Engineer: How does a binder grip exposed strands where greasy side chains lie beside long, charged ones? That is the problem a nanobody faces on the T9SS type A sorting domain-containing protein from Bernardetia sp.

The target sequence is: LLVYPNPIQDVVKVKSKDKILAIDILNVQGQVVSSVQNSNTIKLNNVAKGMYLLKVTTDKGIQTKRIVKE

The starting nanobody is: QVQLVESGGGSVQAGGSLRLSCAASGYTEGILLMAWFRQAPGKGDERVAVIFTEDGVTNYADSVKGRFTISQDNAKNTVYLQMNSLKPEDTALYYCASVSLDPGGRFKTNWGQGTQVTVSS

Backbone model:
Amino acid sequence: LLVYPNPIQDVVKVKSKDKILAIDILNVQGQVVSSVQNSNTIKLNNVAKGMYLLKVTTDKGIQTKRIVKE
Amino acid sequence: QVQLVESGGGSVQAGGSLRLSCAASGYTEGILLMAWFRQAPGKGDERVAVIFTEDGVTNYADSVKGRFTISQDNAKNTVYLQMNSLKPEDTALYYCASVSLDPGGRFKTNWGQGTQVTVSS
Repeated sequence: LLVYPNPIQDVVKVKSKDKILAIDILNVQGQVVSSVQNSNTIKLNNVAKGMYLLKVTTDKGIQTKRIVKE
Repeated sequence: QVQLVESGGGSVQAGGSLRLSCAASGYTEGILLMAWFRQAPGKGDERVAVIFTEDGVTNYADSVKGRFTISQDNAKNTVYLQMNSLKPEDTALYYCASVSLDPGGRFKTNWGQGTQVTVSS
């Protein structure tokens, strides 16, 4: 699972060998602040700067990564 | 399910140190981060420190930077808050939280009951 760029300004791209079904961005309190379905790209231009969790749901399972929004 | 139990609170004079512990039990394999919060009388909650369990990266509130350190044990089931150079304004109920991913893929936030820290002049 590749997530770029990190740090992120406006857009996160995800590269996975598995089919991406959803991308969710969570704050450190576990609240979803952005979400997309059936896409490898999610926009964060309306998300405050800080540290977040990225959840990638694929047809083979769920992976998570810490990301930084600048 | 994740249960969180804090310990290590107490009374200390200004300039002193305390070390808080937060032990997680239950489905701890799903924990993604753990955090310390505090609530002082008449104030809202302040996020004090965060640690991301996988890579150990930390983040601190400006009010505690350089004085407090969050860390985790080797099993990543317990986090600590080392509090040095304590000030009366650090007086608060300190509680820990976890963000976890349950087996069904849902995010869960779990909270401990808290441990009181009192710093006197």

Analyst: It has to cover the hydrophobic surface without stranding charges away from water. All structures and binding effects here are predictions, so they may be mistaken. Numbering runs sequentially along each chain, without an antibody scheme.

Engineer: The first trial pairs L32K in CDR1 with T53I in CDR2. Binder Leu32 rests on target Leu53 and Thr64, while binder Thr53 has no stable contact.

Analyst: The pair is predicted to bind more tightly and becomes the parent sequence. Lys32 keeps target Leu53, Ile53 makes no lasting contact, and binder Phe107 gains target Thr64. These contacts don't explain the gain or single out either edit.

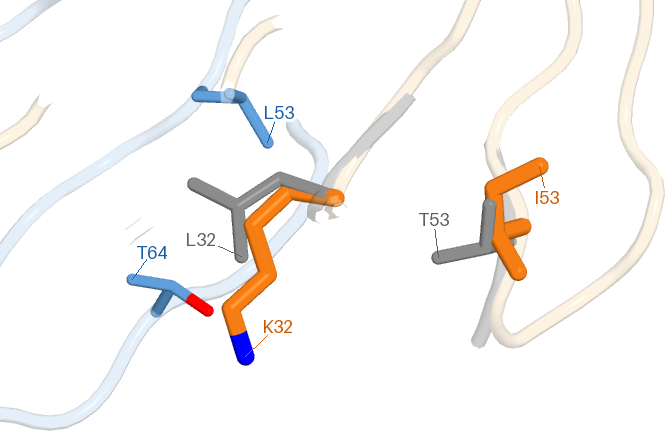
L32K and T53I are shown with target Leu53 and Thr64, with old side chains gray, new ones orange and target residues blue. These views use one predicted model apiece and draw its polar contacts as dashes; a bond that most other predictions lack is treated as absent in the text.

Engineer: What about L101M with G105T in CDR3? Leu101 touches target Ile62, and the Gly105 backbone hydrogen-bonds to target Lys55.

Analyst: Predicted affinity is lower, so the parent sequence stays. Both interactions survive, and Thr105 also reaches target Ile62. Threonine may restrict a backbone that needs glycine's freedom, or flexible methionine may cost more to order.

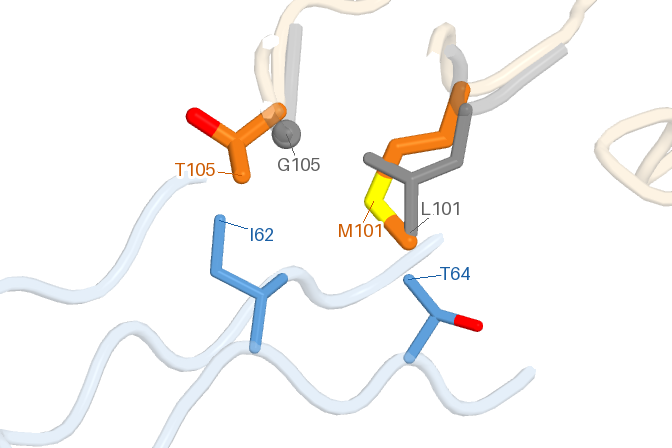
G105T and L101M are shown with target Ile62 and Thr64.

Engineer: And I53T with V99I? Binder Ile53 has no stable contact, and Val99 in CDR3 lies against target Gln29 and Gly30.

Analyst: The calculation disfavors them, and neither is kept. Thr53 stays out of contact, while Ile99 adds target Val28 and Leu53. The extra carbon may crowd that spot, or losing Ile53 may be the cost.

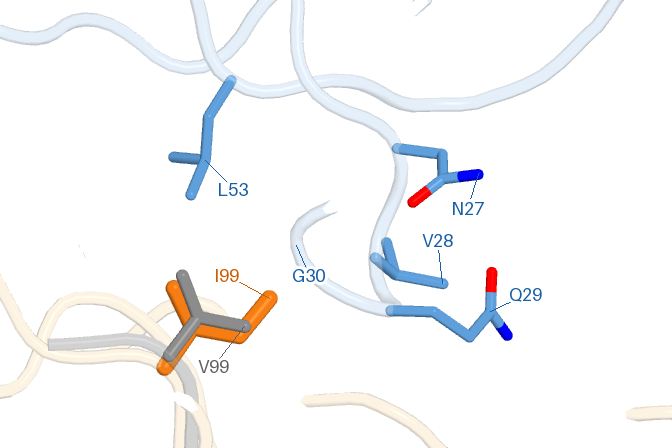
V99I is shown with target Asn27, Val28, Gln29, Gly30 and Leu53.

Engineer: Next come N59D in CDR2 and F107L in CDR3. Asn59 touches target Met51, and Phe107 covers target Leu26, Leu53, Lys55 and Thr64.

Analyst: These are expected to enhance affinity, and both enter the parent sequence. Asp59 stays on Met51, Leu107 keeps only Leu26 and Lys55, and binder Val99 gains target Leu53. This trial alone can't divide the credit.

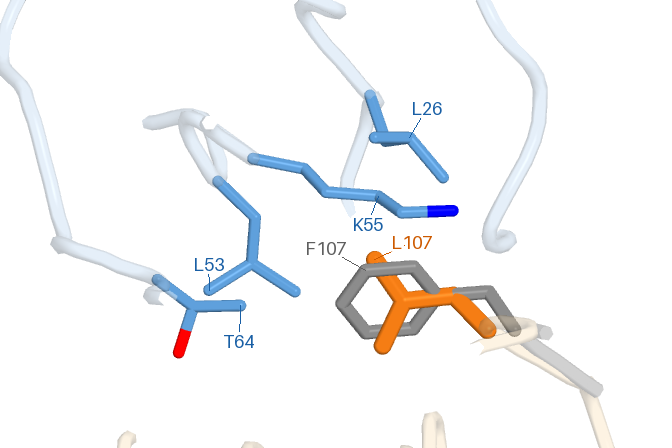
F107L is shown with target Leu26, Leu53, Lys55 and Thr64.

Engineer: What does D59N do alone, undoing one of those edits beside target Met51?

Analyst: It is predicted to bind more weakly, so Asp59 remains. Asn59 only grazes Met51. The two side chains are similar in size, which suggests that the charge helps, though no salt bridge appears.

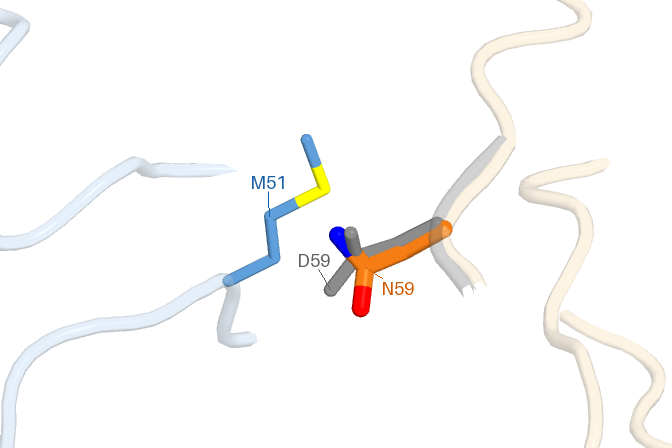
D59N is shown with target Met51.

Engineer: How about V99Y, where the valine now meets target Gly30 and Leu53?

Analyst: Predicted affinity is far lower, and Val99 is retained. No reliable binding arrangement emerges. A phenol ring is probably too large for a position so close to the target's loop.

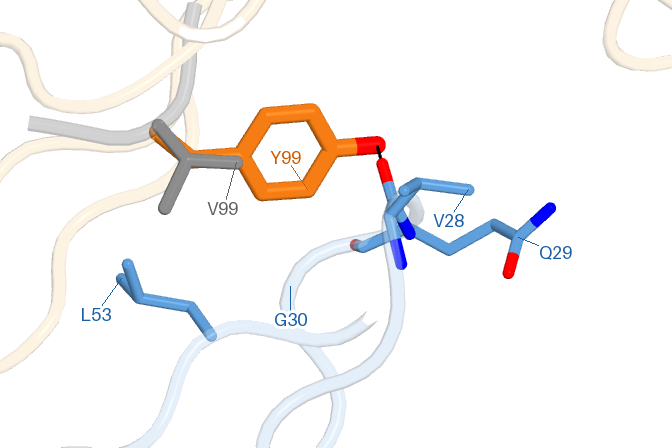
V99Y is shown with target Val28, Gln29, Gly30 and Leu53.

Engineer: Binder Asp55 in CDR2 forms a salt bridge with target Arg66. What happens with D55N?

Analyst: It is strongly disfavored by the calculation and is dropped. The nanobody's placement becomes uncertain. Asparagine keeps the shape but loses the charge, so that ion pair likely anchors the interface.

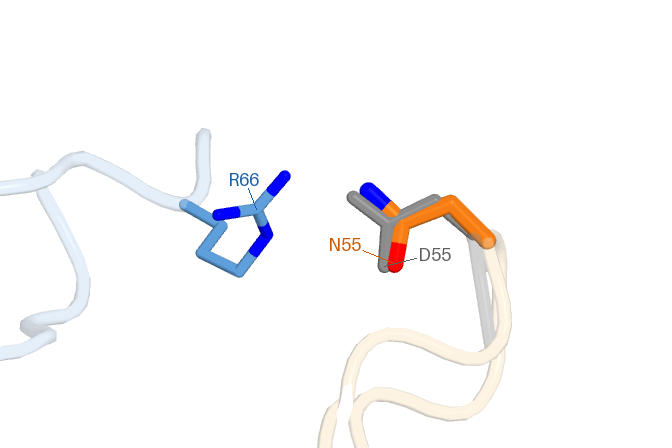
D55N, laid onto the earlier design's pose, is shown with target Arg66.

Engineer: And D59E, lengthening the acid that touches target Met51?

Analyst: That is expected to reduce affinity, so the parent sequence stands. Glu59 still touches Met51. With asparagine also disfavored, the position seems to need both aspartate's charge and its short reach.

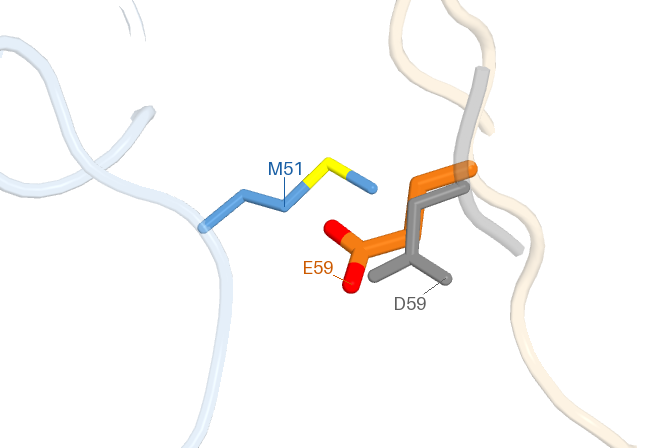
D59E is shown with target Met51.

Engineer: Consider V57A in CDR2 with V99I. Val57 contacts target Met51 and Arg66, and Val99 contacts target Gly30 and Leu53.

Analyst: This variant is predicted to bind more weakly and is set aside. Ala57 loses Met51, Ile99 trades Leu53 for target Val28, and binder Leu33 leaves target Leu53 as Leu107 reaches it. Uncovering Met51 could be the cost, but both disfavored variants with Ile99 leave that residue suspect too.

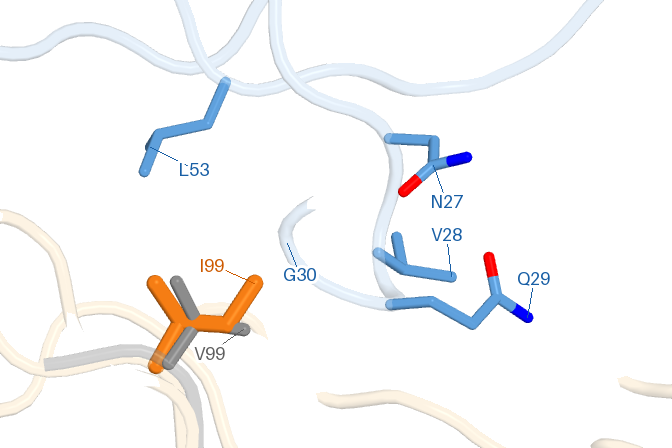
V99I is shown with target Asn27, Val28, Gln29, Gly30 and Leu53.

Engineer: What of L107F with K108A? Leu107 sits on target Leu26 and Lys55, while its neighbor Lys108 has no regular partner.

Analyst: Predicted affinity is about the same, and the parent sequence holds. Phe107 regains target Leu53 and Thr64, but binder Val99 shifts from Leu53 to target Gln29. Ala108 stays clear of the target. The packing may simply be redistributed.

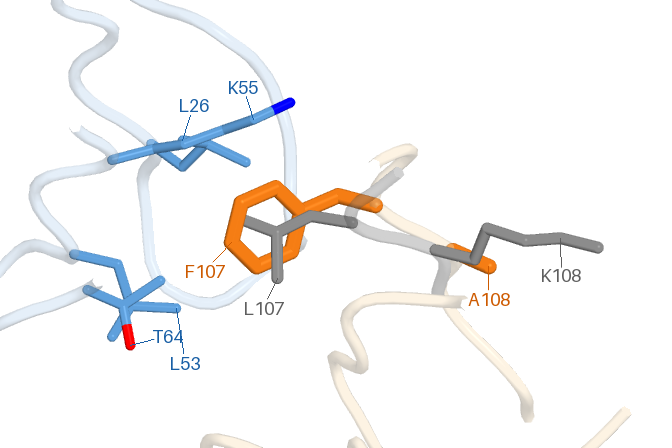
L107F and K108A are shown with target Leu26, Leu53, Lys55 and Thr64.

Engineer: Now take V50I and V57M in CDR2. Val50 meets target Val28, and Val57 meets target Met51 and Arg66.

Analyst: Together they are expected to reduce affinity sharply, so both valines stay. There is no dependable pose to inspect. Either larger side chain could overfill a close fit.

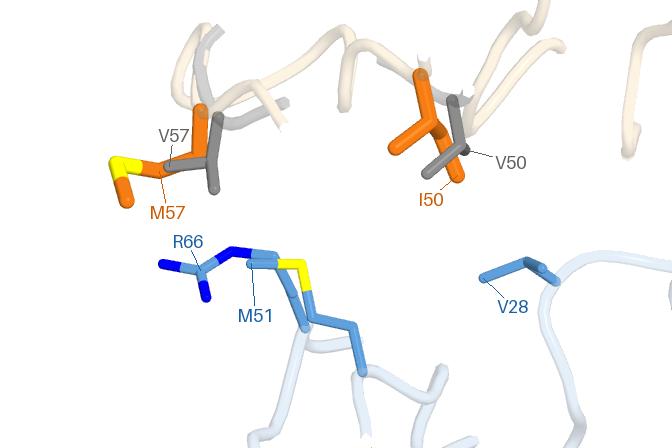
V57M and V50I are shown with target Val28, Met51 and Arg66.

Engineer: What about K32L with K108A? In this parent sequence Lys32 touches target Leu53 and Thr64, and Lys108 has no steady contact.

Analyst: The calculation sees little difference, and neither edit is adopted. Leu32 makes the same contacts, plausibly because both side chains offer an aliphatic surface. Lysine's charge therefore looks dispensable, hinting that Ile53 matters in the first trial.

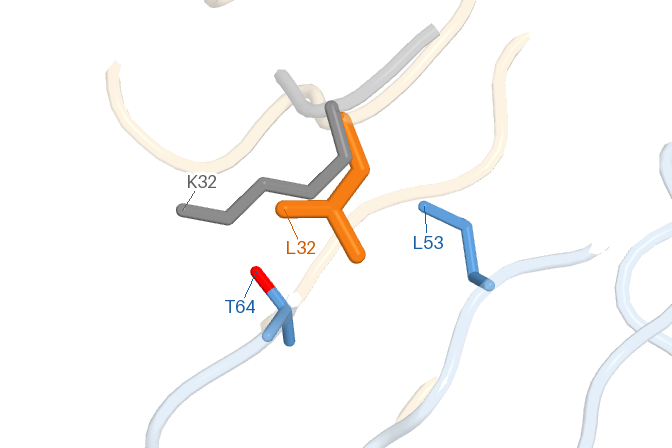
K32L is shown with target Leu53 and Thr64.

Engineer: And K32Y, at that same spot over target Leu53 and Thr64?

Analyst: It is predicted to bind far more weakly, leaving Lys32 in place. No trustworthy complex forms. A broad, rigid ring may not fit where lysine and leucine do.

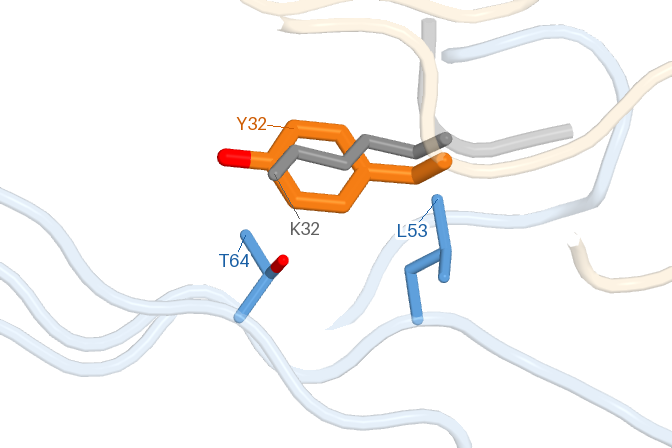
K32Y is shown with target Leu53 and Thr64.

Engineer: How does L107F fare alone, replacing the leucine on target Leu26 and Lys55?

Analyst: Predicted affinity is essentially unchanged, so Leu107 stays. The ring adds target Leu53 and Thr64, while binder Val99 and Lys32 respectively lose them. This points to N59D as the source of the earlier gain, and suggests that K108A does little.

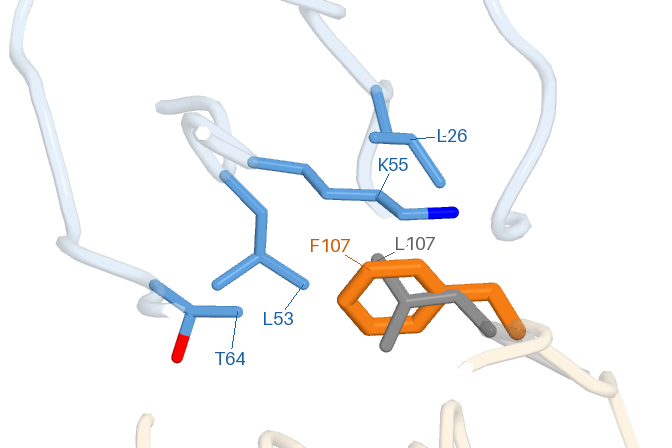
L107F is shown with target Leu26, Leu53, Lys55 and Thr64.

Engineer: And L107V, shortening that side chain on target Leu26 and Lys55?

Analyst: It is favored by the calculation and joins the parent sequence. Val107 keeps Leu26 and exchanges Lys55 for target Gly30. Binder Leu101 moves from target Ile62 to Lys55, Val99 moves from target Leu53 to Gln29, and Lys32 loses target Thr64. A compact side chain may let CDR3 settle better than leucine or phenylalanine does.

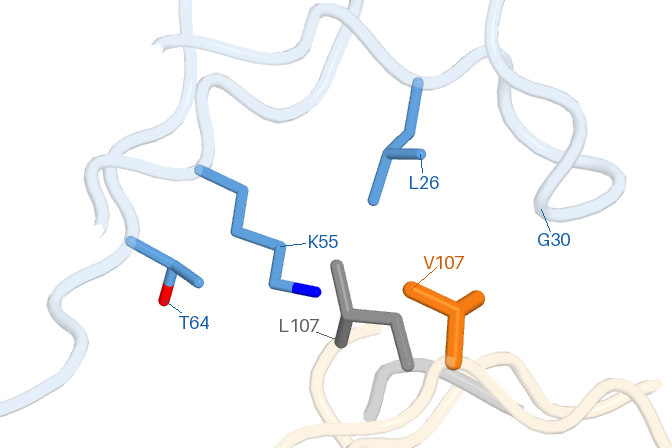
L107V is shown with target Leu26, Gly30, Lys55 and Thr64.

Engineer: What about K32F with T109Y? Lys32 rests on target Leu53, and Thr109 in CDR3 hydrogen-bonds to the backbone of target Gln29.

Analyst: Predicted affinity is much lower, and both edits are discarded. The binding mode can't be placed reliably. Phe32 may crowd the site as tyrosine seems to, or Tyr109 may break the hydrogen bond.

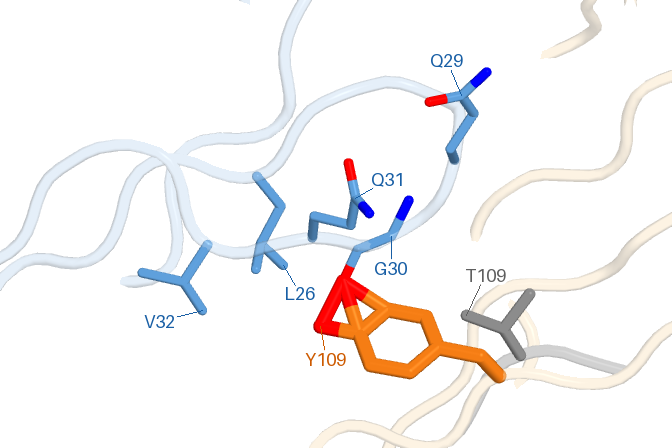
T109Y is shown with target Leu26, Gln29, Gly30, Gln31 and Val32.

Engineer: Which design comes out best overall?

Analyst: The one carrying L32K, T53I, N59D and L107V, that last position being Phe107 at the start. It has a confidently modelled interface and is predicted to bind far more tightly than the starting nanobody.

Its sequence is: QVQLVESGGGSVQAGGSLRLSCAASGYTEGIKLMAWFRQAPGKGDERVAVIFIEDGVTDYADSVKGRFTISQDNAKNTVYLQMNSLKPEDTALYYCASVSLDPGGRVKTNWGQGTQVTVSS

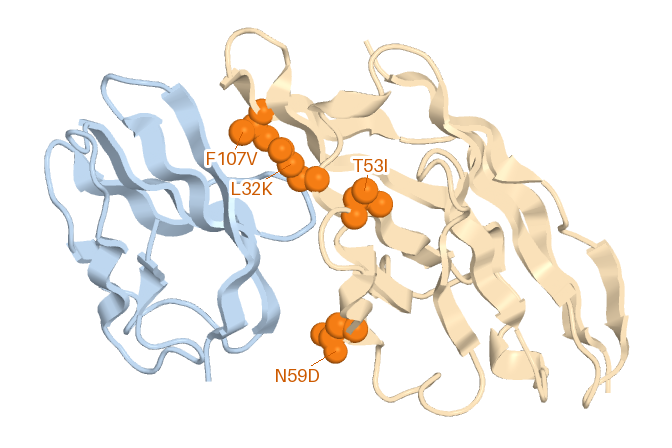
The whole final complex is shown with the target pale blue, the binder pale orange and the side chains that differ from the start as orange spheres.

Engineer: So what does this target want from a binder?

Analyst: The predictions favor close aliphatic packing with well-placed acids. Binder Asp55 pairs with target Arg66, and Asp59 beside target Met51 does better than asparagine or glutamate. Valines suit binder positions 50, 57, 99 and 107, which between them cover target Leu26, Val28, Gln29, Gly30 and Met51. Binder position 32 accepts lysine or leucine over target Leu53, and Ile53 may help indirectly.

The best design also keeps the hydrogen bonds from binder Gly105 to target Lys55 and from binder Thr109 to the target's Gln29 backbone, along with packing by its own Leu33, Phe37, Phe52 and Leu101. The predictions argue against neutralizing Asp55, putting tyrosine at 32 or 99, or enlarging 50 and 57 together. Extra bulk that merely touches more of the target brings no predicted gain.